The target is a YcgL domain-containing protein from Gammaproteobacteria, possibly just one domain of the full protein. The site lies mostly on its beta strands, where hydrophobic side chains sit among polar and charged ones.

Target sequence: MYIFSVTAKTRHDIEGFSKGQEVPFIVYINFKDLYGAEKLCQIFVIKEGFYDVVIEKRKLITEKSLQDQSLVEKDKALQEALKTGYTIQLFSRH

The binder is an antibody Fv that starts as: VH: EVTLKESGPALVKPTQTLTLTCTFSGFPLTPPFLGVGWIRQPPGKALEWLANIEYDDEKYYNPSLKNRLTISKDTSKNQVVLTMTNMDPVDTATYYCARAYSIRYDVWGQGTMVTVSS VL: DIQMTQSPSSLSASVGDRVTITCLASEDLINRLAWYQQKPGKAPKLLIYAARRLQSGVPSRFSGSGSGTDYTLTISSLQPEDFATYYCQQSGGGSWTFGGGTKVEIK

Every structure and outcome here is computed, with no affinity measurement behind it. Heavy and light chain residues carry the prefixes H: and L:, and target residues have none. Numbering runs sequentially along each chain and follows no antibody scheme. Each design is made from, and compared with, the best so far, called the reference.

## Design 1: H:P32T and H:S102G

Q: In CDR-H1, H:P32 rests against I3 and I26. In CDR-H3, H:S102 hydrogen bonds to S5 and E56 and makes a backbone hydrogen bond with K57. What happens with threonine and glycine in their places?

A: Predicted affinity is far lower, and no reliable pose emerges. Both substitutions could loosen their loops, but their effects cannot be separated here.

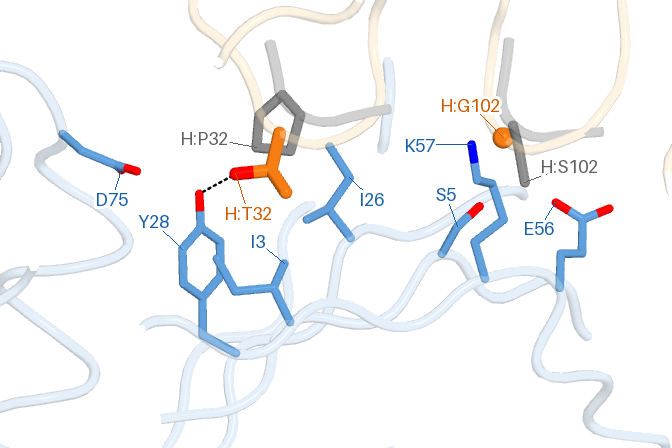
H:P32T and H:S102G near I3, S5, I26, E56 and K57, with old side chains gray, new ones orange and target residues blue. Here and below, any dashes link polar atoms that lie close in one sampled model; the text counts only contacts that most of the models share.

## Design 2: L:R53F

Q: L:R53 in CDR-L2 forms salt bridges with E22 and D52, hydrogen bonds to the D52 backbone, touches T7 and V54, and sits near the positive K9. How does phenylalanine compare?

A: It is predicted to bind better, and this design becomes the reference. The ring lies against T7, K9, E22 and V54. Neighboring L:L54 gains a backbone hydrogen bond to E22, while H:Y101 loses contact with P24. Good packing and relief from repulsion by K9 probably outweigh the lost salt bridges.

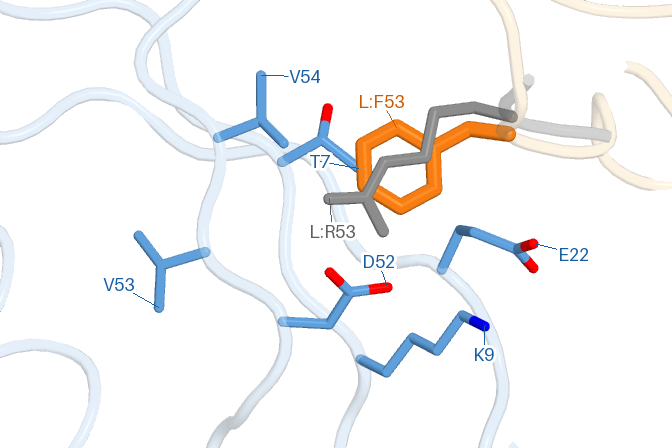
L:R53F among T7, K9, E22, D52 and V54.

## Design 3: H:Y101F, L:F53R and L:G94D

Q: H:Y101 in CDR-H3 touches F91, L:F53 covers the patch around T7, and L:G94 in CDR-L3 has no steady contact. What do phenylalanine, arginine and aspartate do there, respectively?

A: Together they are predicted to destabilize the complex. H:F101 reaches P24, I26 and F91, and L:D94 finds no partner. L:R53 regains its salt bridges, but the L:L54 bond to E22 disappears. Undoing design 2 is a plausible cause.

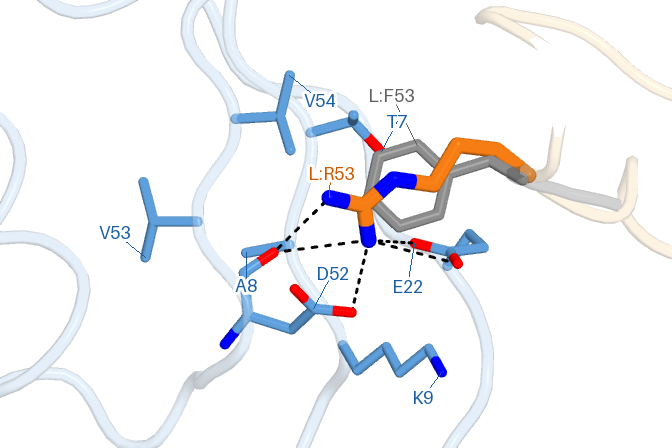
L:F53R beside T7, K9, E22 and D52.

## Design 4: H:T30S, H:Y101K and L:F53R

Q: What if the same return to arginine comes with lysine at H:Y101, beside F91, and serine at H:T30, a CDR-H1 residue without a steady contact?

A: This design is predicted to bind worse. H:K101 touches F91 and hydrogen bonds to the backbones of F91 and S92, but H:R99 loses F91, and H:F33 trades I26 for F91. L:R53 is back near K9, and the L:L54 bond is again missing, so suspicion falls on the arginine without clearing the other substitutions.

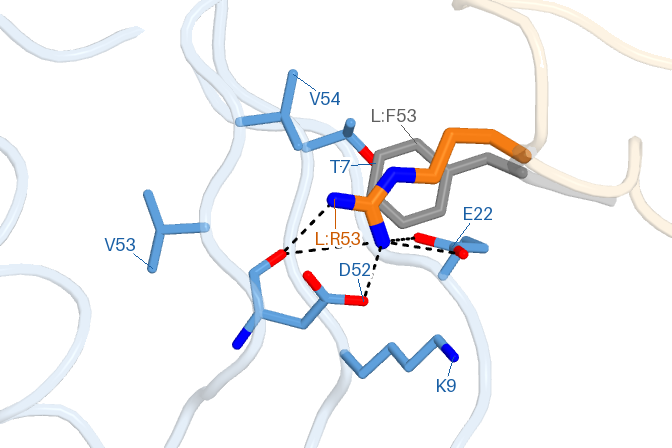
L:F53R with T7, K9, E22 and V54 around it.

## Design 5: H:P32G

Q: The H:P32 ring leans on I3 and I26. What does replacing it with glycine do?

A: Predicted affinity is about the same, and the reference stands. Glycine only grazes P24 and I26, and the pose shifts. H:P31 picks up I26 and a backbone hydrogen bond with S5, while H:F33 leaves I3, F4 and S5 and meets P24. The gains may offset the losses.

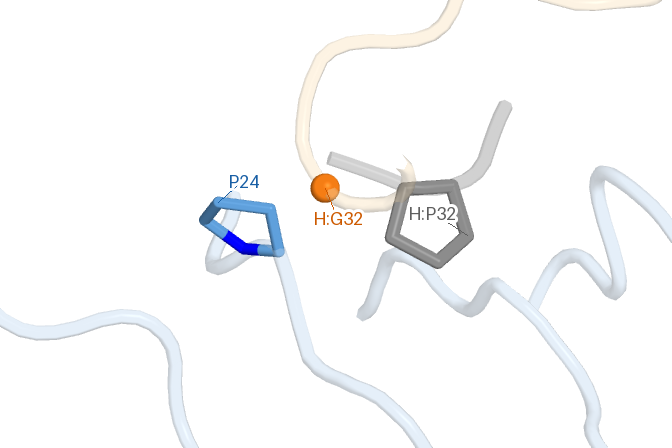
H:P32G near P24, with the old binder laid onto the new pose.

## Design 6: H:F33V

Q: H:F33 in CDR-H1 nestles among I3, F4, S5, I26, K57, R58 and K59. How does valine, also hydrophobic, fare?

A: It is predicted to bind far worse. Valine just brushes S5, and the pose shifts, breaking the salt bridge from L:R52 to D52 and the L:L54 bond to E22. A short, branched side chain apparently cannot span the strands as the ring does.

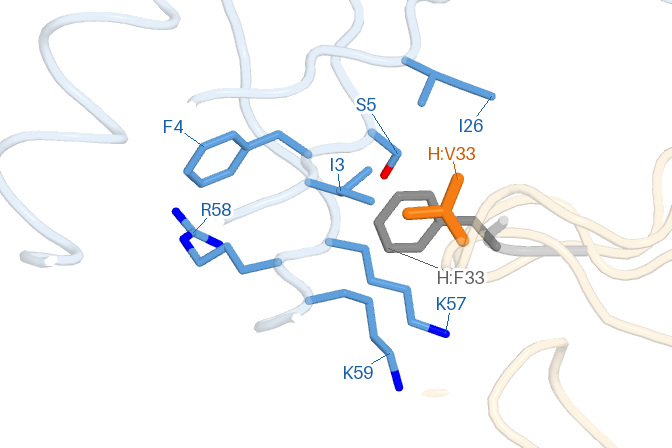
H:F33V among I3, F4, S5, I26 and K57 to K59.

## Design 7: H:Y101F and L:L54R

Q: H:Y101 contacts F91, and L:L54 holds E22 through a backbone hydrogen bond. What follows from removing the tyrosine hydroxyl and swapping the leucine for arginine?

A: Predicted affinity hardly moves, so neither is kept. H:F101 adds contact with I26, and the framework residue L:Y49 gains a hydrogen bond to T7. L:R54 keeps the backbone bond but forms no salt bridge. The contacts do not explain why the additions bring no benefit.

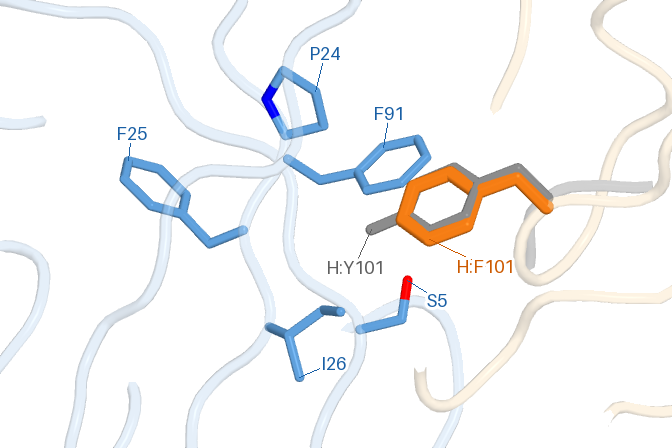
H:Y101F near P24, I26 and F91.

## Design 8: H:P31I and H:Y101F

Q: H:P31 in CDR-H1 has no steady contact. What if it becomes isoleucine while H:Y101, against F91, becomes phenylalanine?

A: The pair is predicted to stabilize the complex, and both join the reference. H:I31 meets F91, H:F101 touches I26 and F91, and L:Y49 again bonds to T7. Fuller hydrophobic cover of F91 is a likely reason. Design 7 hints that isoleucine matters, but it is never tested alone.

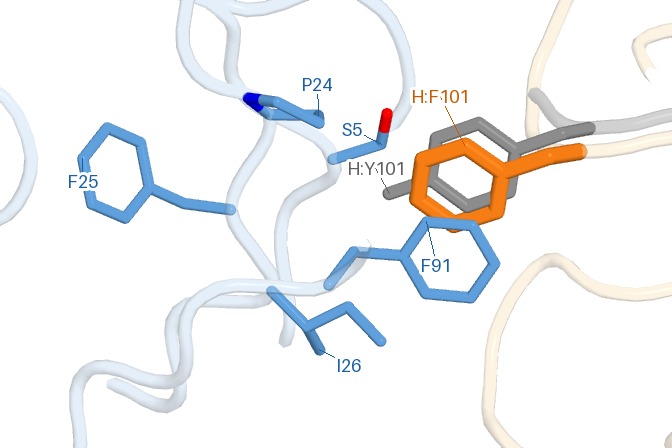
H:Y101F with S5, P24, F25, I26 and F91.

## Design 9: H:T30R, L:L54F and L:Q55E

Q: H:T30 and the CDR-L2 residue L:Q55 lack steady contacts, and L:L54 has only its backbone bond to E22. What do these three substitutions at the rim change?

A: Predicted affinity is higher, and all three carry forward. L:F54 keeps the bond and also presses against E22. H:R30 and L:E55 only skim K74 and R93, respectively. The added packing may help, though no substitution is isolated.

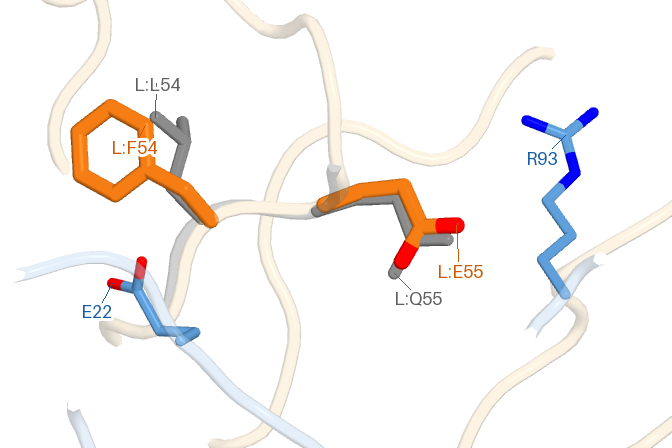
L:L54F and L:Q55E beside E22 and R93.

## Design 10: H:S102G

Q: In this reference, H:S102 hydrogen bonds to S5 and has a backbone bond with K57. How does glycine do on its own?

A: It is predicted to bind worse. Both bonds give way to faint contact with S5, E56 and K57, although H:P32 gains I26 and H:I103 gains K57. Serine probably helps fasten CDR-H3 to the strands.

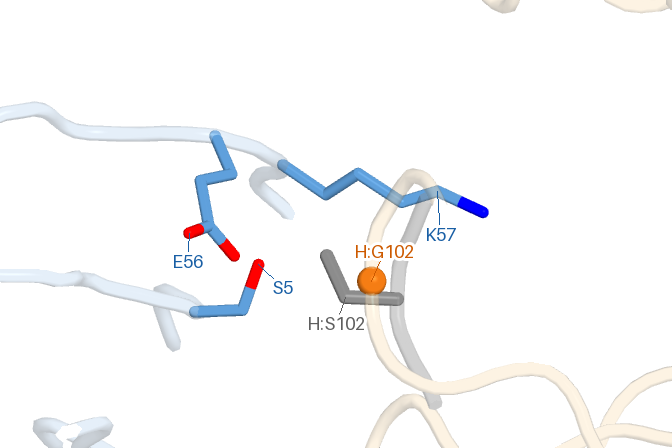
H:S102G next to S5, E56 and K57.

## Design 11: H:F33G

Q: H:F33 links I3, F4 and S5 with I26 and the stretch from K57 to K59. What happens without its side chain?

A: Predicted affinity is much lower, with no dependable placement on the target. As with valine, this suggests that the ring is an anchor.

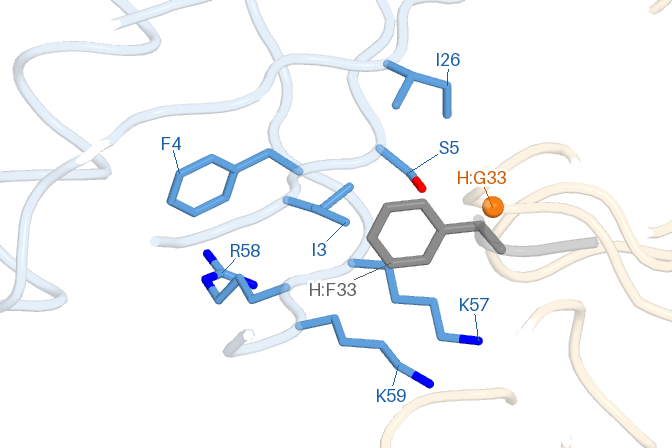
H:F33G surrounded by I3, F4, S5, I26 and K57 to K59.

## Design 12: H:S102D

Q: H:S102 bonds with S5 and K57. What does aspartate, also polar but negatively charged, do here?

A: It is predicted to destabilize the complex severely, leaving no trustworthy pose to inspect. Aspartate may be too large or be repelled by nearby E56. Like glycine, it also lacks serine's hydroxyl donor.

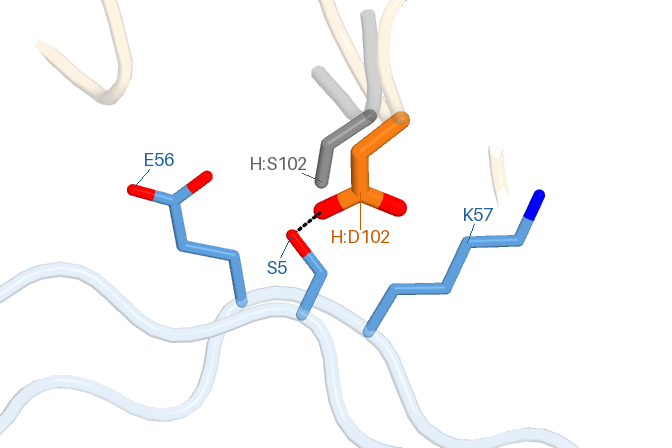
H:S102D beside S5, E56 and K57.

## Design 13: H:R30K, H:P32N and L:R52K

Q: H:R30 grazes K74, H:P32 touches I3, and L:R52 in CDR-L2 pairs with D52 close to K9. What if both arginines become lysine and the proline becomes asparagine?

A: The result is predicted to bind far worse. H:N32 contacts I26 and hydrogen bonds to Y28, H:K30 has no steady partner, and L:K52 merely brushes V54. Losing the D52 salt bridge may matter. Design 5 suggests that proline is not essential, though asparagine could carry its own cost.

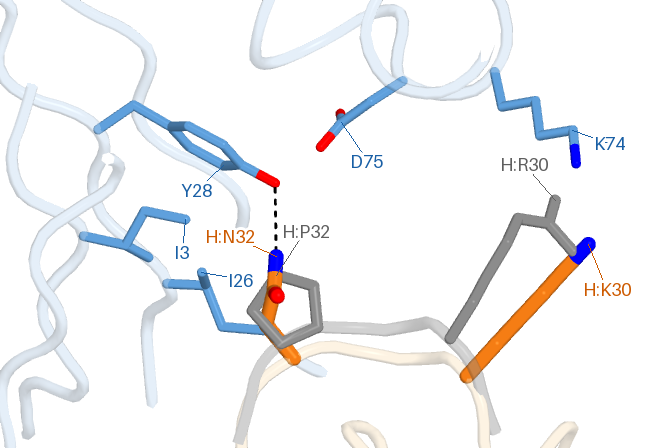
H:P32N and H:R30K near I3, I26, Y28 and K74.

## Design 14: H:R99W and L:Y49K

Q: H:R99 in CDR-H3 lies against F91, while L:Y49 both touches and hydrogen bonds to T7. How do tryptophan and lysine compare?

A: Predicted affinity is far lower. Neither new residue holds a steady contact, and the pose shifts. L:R52 loses D52 and L:F53 leaves T7, though new contacts form with I26, K57 and F91. Tryptophan may not fit, or the tyrosine may be needed to position the light chain.

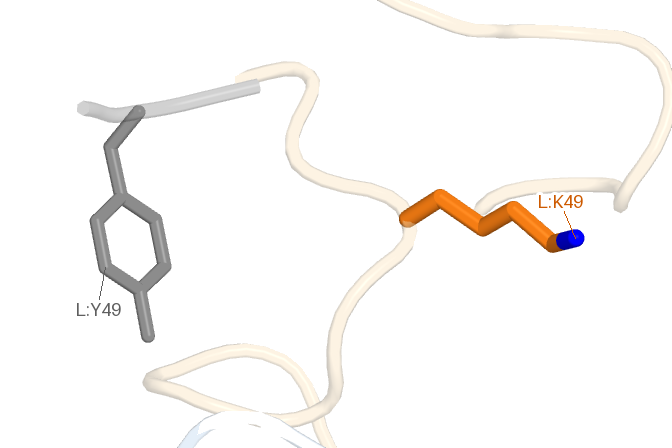
L:Y49K with the old binder laid onto the new pose and no target residue close enough to draw.

## Design 15: H:E58R and L:Y49H

Q: H:E58 in CDR-H2 lightly touches K59, and L:Y49 sits on T7. What comes of reversing the first residue's charge and giving the second a smaller ring?

A: The pair is predicted to destabilize the complex greatly. H:R58 has no steady contact. L:H49 keeps a hydrogen bond to T7 but loses the packing, and L:F54 no longer presses on E22. These losses, or repulsion between H:R58 and K59, may outweigh new heavy chain contacts with P24 and K57.

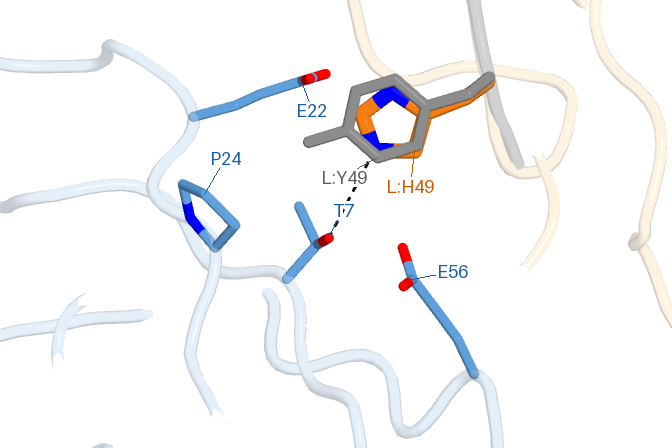
L:Y49H near T7, E22, P24 and E56.

## Design 16: H:F33I, H:Y55Q and L:F53Y

Q: H:F33 spans the strands around I3 and K57, H:Y55 in CDR-H2 skims K59, and L:F53 covers T7, K9, E22, D52 and V54. What do isoleucine, glutamine and tyrosine do in their places?

A: This design is predicted to bind much worse, and its pose is too uncertain to read. Loss of the H:F33 ring would fit the valine and glycine results, though the other substitutions may contribute.

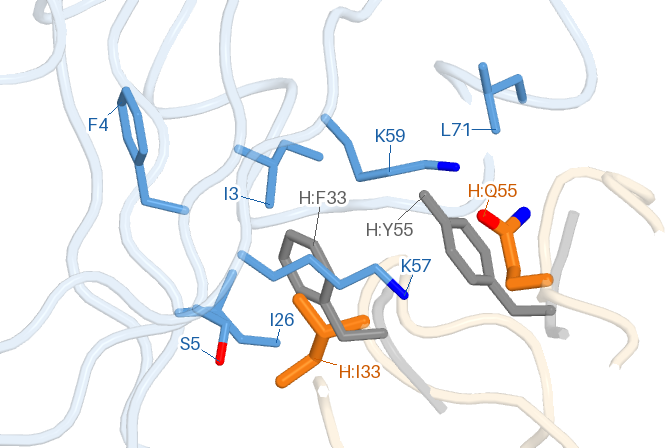
H:F33I and H:Y55Q near I3, F4, S5, I26, K57 and K59.

## The best design

Design 9 is the best overall, with predicted affinity far higher than at the start and a confidently modelled interface. It carries H:T30R, H:P31I, H:Y101F, L:R53F, L:L54F and L:Q55E.

Final sequence: VH: EVTLKESGPALVKPTQTLTLTCTFSGFPLRIPFLGVGWIRQPPGKALEWLANIEYDDEKYYNPSLKNRLTISKDTSKNQVVLTMTNMDPVDTATYYCARAFSIRYDVWGQGTMVTVSS VL: DIQMTQSPSSLSASVGDRVTITCLASEDLINRLAWYQQKPGKAPKLLIYAARFFESGVPSRFSGSGSGTDYTLTISSLQPEDFATYYCQQSGGGSWTFGGGTKVEIK

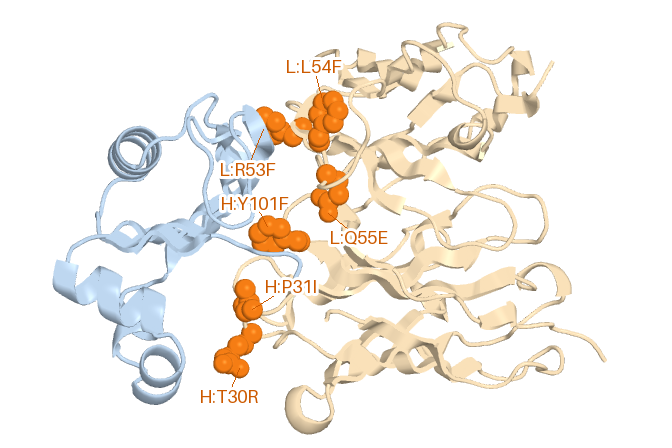
The final complex, with the target pale blue, the binder pale orange and side chains that differ from the start as orange spheres.

## What this target wants

The predictions favor aromatic rings laid across the strands. H:F33 appears to be the main anchor, between I3, I26 and K57 to K59. L:F53 gives the one gain traced to a single substitution, outdoing an arginine despite that residue's salt bridges. Hydrophobic H:I31 and H:F101 near F91, and L:F54 against E22, are favored as parts of combinations.

Around these, the favored designs keep a small hydroxyl side chain at H:S102 for S5, tyrosine at L:Y49 for T7, H:R99 against F91, and L:R52 paired with D52. Salt bridges from H:E54 to K57, H:D56 to K59 and H:R104 to E56 appear in both the starting and final models, although no substitution tests them.

The predictions argue against shrinking H:F33, putting glycine or aspartate at H:S102, or returning L:F53 to arginine. They also suggest caution in replacing L:Y49, L:R52, H:E58 or H:R99, though that evidence comes only from combined substitutions.